# Shaping a minibinder for a Streptomyces STAS domain

The target is a STAS domain-containing protein from Streptomyces.

Target sequence: MFEDSGVFCEIEVRRSGAMTVAVLRGELDLSAAHQVGPVLVRLVDGPGTDLVLDLRQVSFLDCGGIGMLCRVRNQALARQGRLRLVVDSPFLLRTLRVLGLEGPLGVMPGLDRDPARASAEASG

Starting binder sequence: PKSLLKAEIFKEMLKFGDISAKAFKEEKEKAKKEGNKEEVREVIRNVKIYGREKTQIFIKIMEKVNA

Backbone model:
Amino acid sequence: MFEDSGVFCEIEVRRSGAMTVAVLRGELDLSAAHQVGPVLVRLVDGPGTDLVLDLRQVSFLDCGGIGMLCRVRNQALARQGRLRLVVDSPFLLRTLRVLGLEGPLGVMPGLDRDPARASAEASG
Amino acid sequence: PKSLLKAEIFKEMLKFGDISAKAFKEEKEKAKKEGNKEEVREVIRNVKIYGREKTQIFIKIMEKVNA
């Protein structure tokens, strides 16, 4: 039974070996953090969980959503796991960069977002 | 040192997000229980504005620390 919140952030979870991928869609704000946060924390409650959050379909992020991401990271680390983010939105990336959160939140610098690496590969 | 200050800002953001999400849920449920649909709509609007404004404040603080 779901509750009427007026704001939704959808989540789809897939497992691949030891890695868990959660795809989020919508707005990751104060309201969504309340809905989605407990689900994500439970995903990393097991020891050694390697969680990847795919935020490519997330259109908005505020301090509530950021706080939720930080809580998930802290839980993962407490259980000897880790959190990484897949982000390709220039707006979200700039927000995380200015806040100094790219490193702490495990924003993947590689195949899908690293301009220096992507540029080097393109000119190859 | 900048690393300790950034860690404190990070902790404040965590606290703010958790406290604000709980307060929002409580205000929304109170308005719903009273049957006031316009108040529910206003609570939702206010939380979005508040979240955006607080995010900008944390951004400005971090920009100053990074300078």

All structures and binding effects described here are computed, and none has been tested in the laboratory.

## Mutant 1: Glu12

The starting binder is the first template. It receives aspartate in place of Glu12, a first-helix residue with no lasting target contact. Predicted affinity is essentially unchanged. The shorter acid finds no partner either, and the template stays as it is.

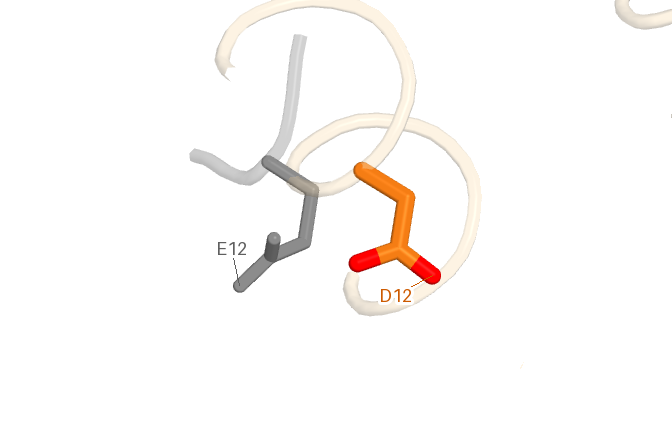
Aspartate (orange) in place of binder Glu12 (gray), with no target residue (blue in other close-ups) near enough to draw. Dashes in these pictures mark polar contacts in a single prediction; the discussion ignores those that don't recur across predictions.

## Mutant 2: Ile59

Next comes leucine in place of Ile59, which rests against target Val98 and Leu99 from the second helix. Predicted affinity holds level. Leucine keeps those partners and adds target Thr95, while binder Lys37 reaches target Phe2. This patch seems to accept either hydrophobic shape.

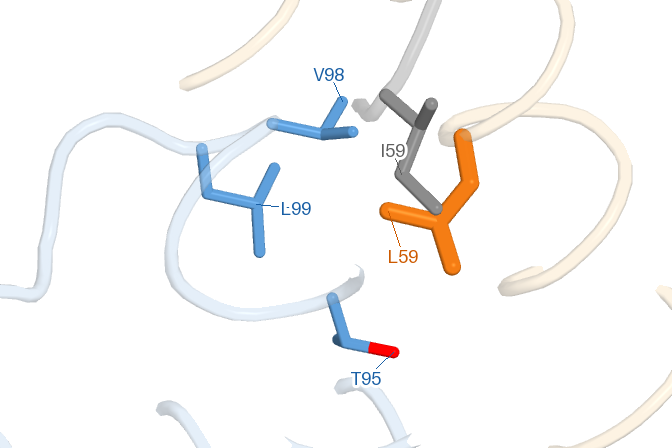
Leucine in place of binder Ile59, with target Thr95, Val98 and Leu99.

## Mutant 3: Lys28

The first helix takes asparagine in place of Lys28, which only grazes target Gly6. There is no real shift in predicted affinity. Asparagine makes no persistent contact, suggesting that the lysine contributes little.

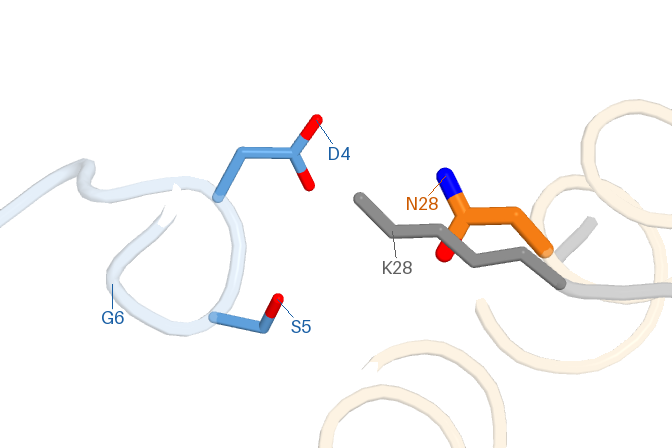
Asparagine in place of binder Lys28, with target Asp4, Ser5 and Gly6.

## Mutant 4: Leu14

This mutant has aspartate in place of Leu14, a first-helix residue lying against target Gly67 and Arg71. Predicted affinity falls, and the binder can no longer be placed reliably. Despite the nearby arginine, burying a charge where leucine sat is probably costly.

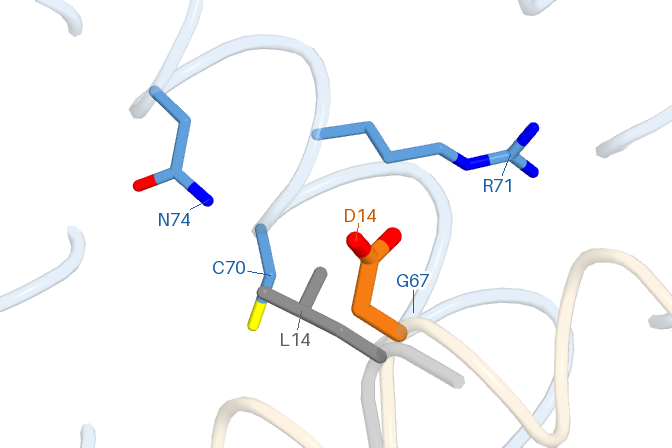
Aspartate in place of binder Leu14, with target Gly67, Cys70, Arg71 and Asn74.

## Mutant 5: Lys48

On the second helix, arginine goes in place of Lys48, which forms salt bridges with target Glu27 and Asp29. Predicted affinity stays about the same. Arginine keeps Glu27 but trades Asp29 for packing against target Phe8, apparently an even exchange.

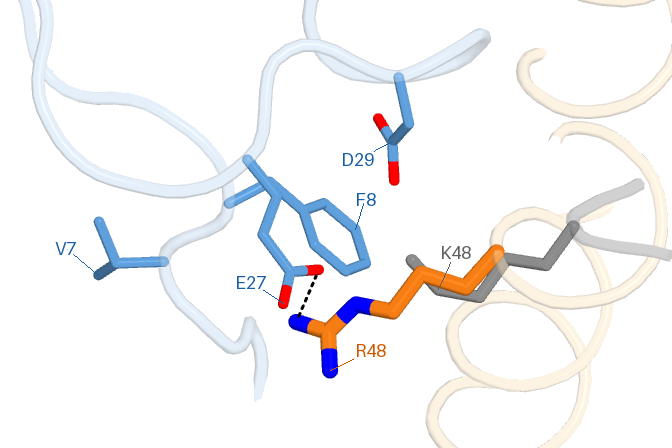
Arginine in place of binder Lys48, with target Phe8, Glu27 and Asp29.

## Mutant 6: Phe10

Here the mutation is leucine in place of Phe10, whose ring extends from the first helix to target Cys70 and Leu101. Predicted affinity rises, and this mutant becomes the template. Leucine touches only Leu101, so added contact cannot explain the gain; a smaller hydrophobic group may simply fit more comfortably.

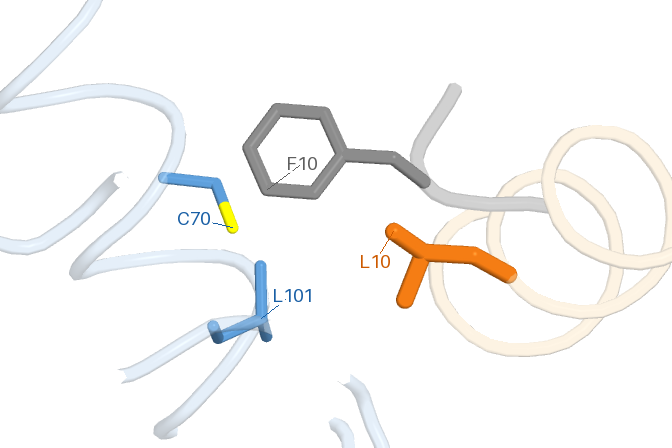
Leucine in place of binder Phe10, with target Cys70 and Leu101.

## Mutant 7: Lys32 and Lys48

Glutamate in place of Lys32 accompanies arginine in place of Lys48. In this template, Lys32 has no stable target partner and Lys48 pairs with target Glu27. Together they leave predicted affinity much as it was, and neither is kept.

Glu32 stays unengaged, while Arg48 pairs with target Glu27 and Asp29 and leans on Phe8. Binder Phe24 shifts from target Leu30 to Ser31. The extra contacts bring no evident benefit.

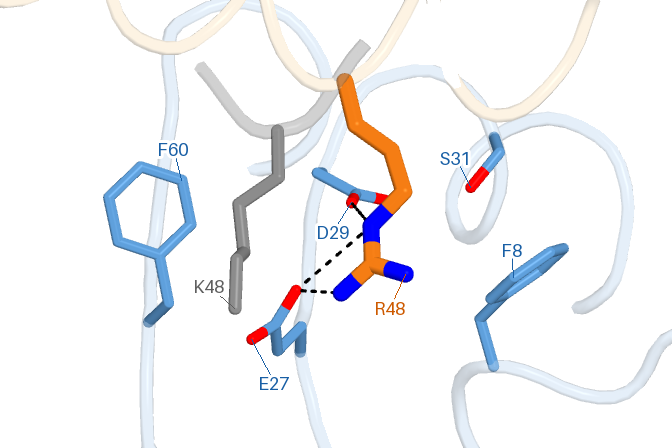
Arginine in place of binder Lys48, with target Phe8, Glu27, Asp29 and Ser31.

## Mutant 8: Lys28

Now leucine goes in place of Lys28, which in this template brushes target Ser31 and Gln35. Predicted affinity rises sharply, and Leu28 joins Leu10 in the template.

Leucine itself only skims target His34. However, binder Phe24 moves from target Leu30 to Ser31, and binder Lys48 now packs against and hydrogen-bonds to that serine. Because asparagine did not help, removing the charge seems insufficient. A nonpolar, helix-favoring residue may help settle this part of the interface.

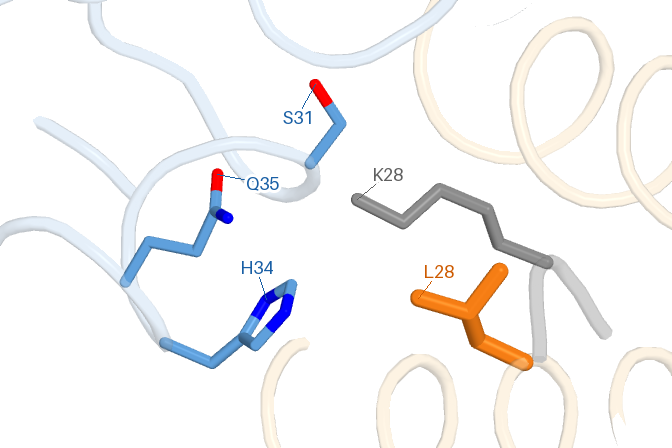
Leucine in place of binder Lys28, with target Ser31, His34 and Gln35.

## Mutant 9: Ile44

The second helix receives leucine in place of Ile44, which sits against target Phe2. The result is a steep fall in predicted affinity, with no dependable binding arrangement. Since the two side chains are isomers, isoleucine's branching probably matters, either against Phe2 or within the binder.

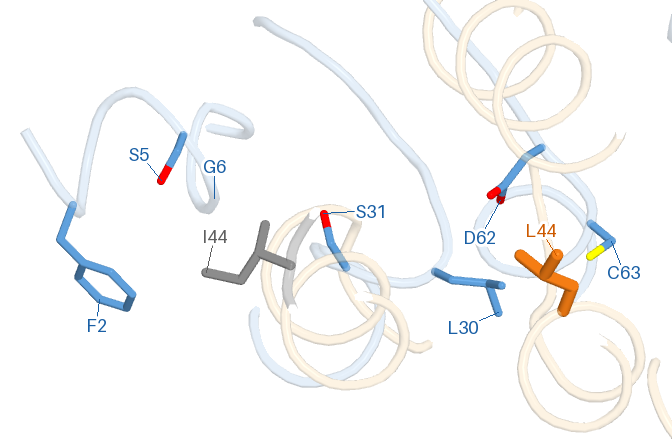
Leucine in place of binder Ile44, overlaid on the template's pose, with target residues including Phe2, Ser5 and Gly6.

## Mutant 10: Ala21 and Ile44

Glycine in place of Ala21 is combined with leucine in place of Ile44. The first-helix alanine lightly touches target Leu30, and the isoleucine meets target Phe2. Predicted affinity falls far below the template's, and the binder's position is uncertain. Leu44 alone is similarly damaging, so glycine need not be responsible.

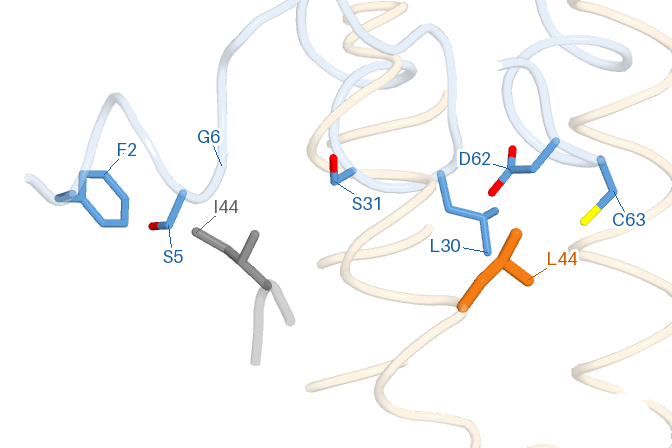
Leucine in place of binder Ile44, with this mutant superposed on the template's pose beside target residues including Phe2 and Leu30.

## Mutant 11: Arg52

This mutant carries valine in place of Arg52, a second-helix residue lying against target Phe60. A large fall in predicted affinity follows, and no trustworthy complex emerges. Valine may be too short to reach the ring, and it is also less favorable in a helix.

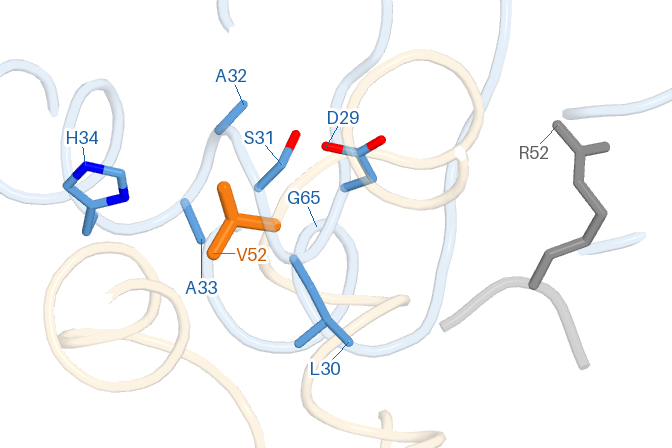
Valine in place of binder Arg52, overlaid on the template's pose, with target Asp29 through His34 and Gly65.

## Mutant 12: Ile44 and Ile59

Leucine goes in place of both Ile44, which contacts target Phe2, and Ile59, which here just grazes target Thr95 and Val98. Predicted affinity falls heavily. The new contacts cannot be read with confidence, but Leu44 is the likely cause, as Leu59 alone was tolerated in the starting binder.

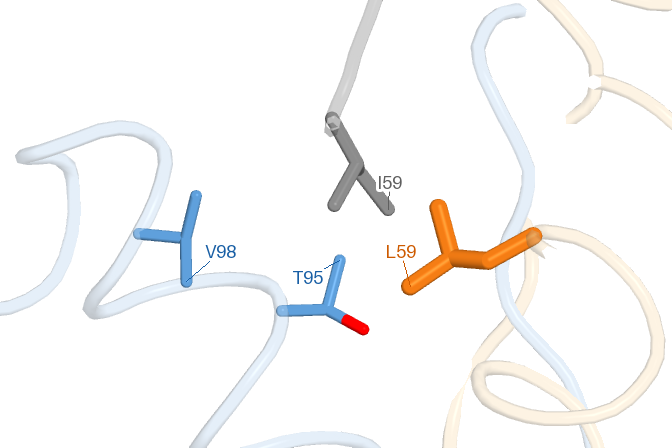
Leucine in place of binder Ile59, overlaid on the template's pose, with target Thr95 and Val98.

## Mutant 13: Lys48

The current template receives arginine in place of Lys48. This lysine bridges to target Glu27 and Asp29, and also rests on and hydrogen-bonds to Ser31. Predicted affinity falls sharply.

Arginine keeps the salt bridges and adds target Phe8, but both it and binder Val47 lose Ser31. The same mutation was tolerated before lysine had that hydrogen bond, which may explain why its effect depends on the template.

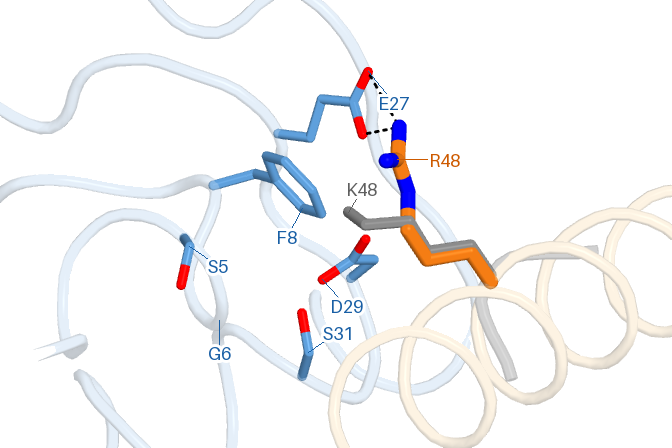
Arginine in place of binder Lys48, with target Phe8, Glu27, Asp29 and Ser31.

## Mutant 14: Glu12 and Gly17

The first helix takes aspartate in place of Glu12 and alanine in place of Gly17. Glu12 has no regular partner, while Gly17 makes faint contact with target Leu30, Cys63 and Gly64. Predicted affinity rises, and both mutations enter the template.

Ala17 nestles against target Cys63, and Asp12 remains unengaged. Binder Asp18 loses its salt bridge to target Arg71, and binder Lys48 loses its packing against target Ser31 but keeps the hydrogen bond. Alanine may fill a small gap and stiffen the helix. Asp12's earlier neutrality fits that reading, though neither mutation is tested alone on this template.

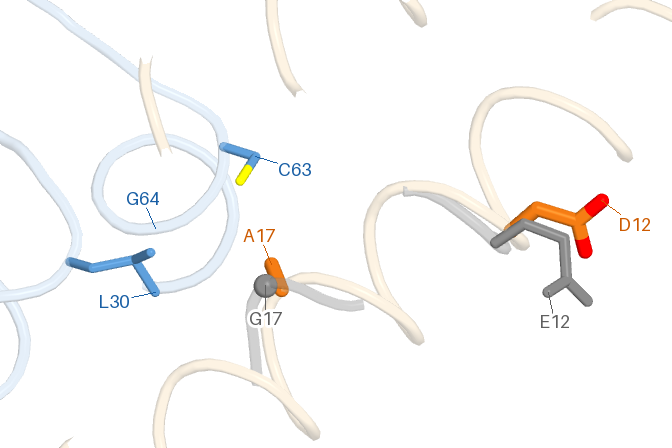
Alanine in place of binder Gly17 and aspartate in place of Glu12, with target Leu30, Cys63 and Gly64.

## Mutant 15: Gly51

On the second helix, leucine goes in place of Gly51, which brushes target Leu30, Asp62 and Cys63. Predicted affinity hardly moves, so the template stands. Leu51 and binder Phe24 now press against target Leu30 while binder Ser20 loses it, so the added bulk may merely redistribute packing.

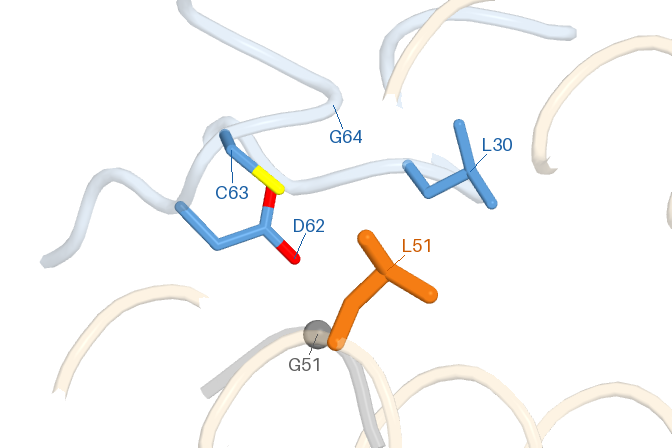
Leucine in place of binder Gly51, with target Leu30, Asp62, Cys63 and Gly64.

## Mutant 16: Ala21

This mutant has glycine in place of Ala21, which lightly touches target Leu30. Predicted affinity remains comparable, and alanine stays. Glycine makes the same glancing contact, suggesting that the methyl group matters little.

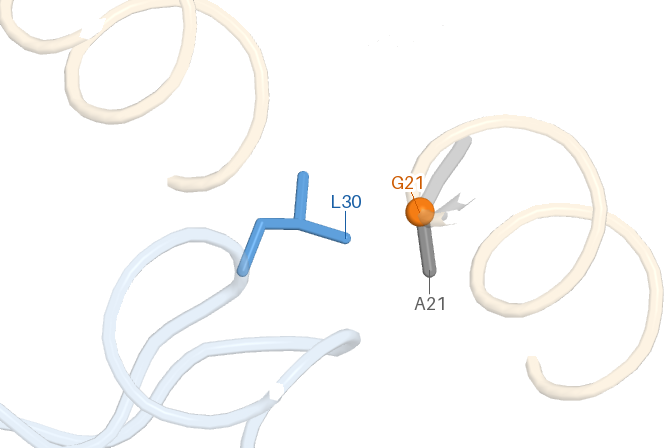
Glycine in place of binder Ala21, with target Leu30.

## What this target wants from a binder

The best design is mutant 14, carrying Leu10, Asp12, Ala17 and Leu28. Its predicted affinity is far above the starting binder's, and its interface is modeled with confidence.

Final binder sequence: PKSLLKAEILKDMLKFADISAKAFKEELEKAKKEGNKEEVREVIRNVKIYGREKTQIFIKIMEKVNA

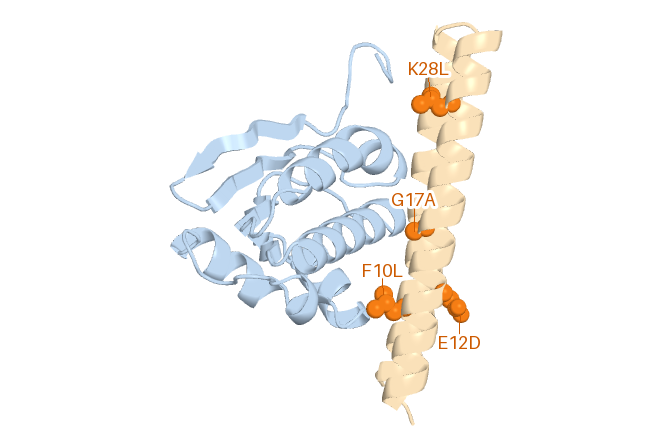
The final complex, with the target pale blue, the binder pale orange and side chains that differ from the start as orange spheres.

The predictions favor a largely nonpolar face on the binder's first helix. Leu10 meets target Leu101, Met13 meets target Cys63, Ile66 and Leu99, and Leu14 meets target Cys70. Binder Phe16 and Ala17 also cover Cys63, while binder Phe24, Lys25 and Leu28 gather around target His34. Leucine is preferred over phenylalanine at position 10, and over lysine or asparagine at 28.

On the second helix, they favor isoleucine at 44 against target Phe2, a long arginine at 52 against target Phe60, and lysine at 48 to engage target Glu27, Asp29 and Ser31 together. Binder Ile59 and Met62 cover target Val98 and Leu99. Binder Thr55 and Asn66 hydrogen-bond to the target backbone and Glu63 pairs with target Arg94, though no mutant probes these polar contacts.

The models argue against aspartate at binder position 14, leucine at 44, valine at 52, and arginine at 48 once lysine there engages target Ser31. Even a conservative mutation is best rechecked whenever the template changes.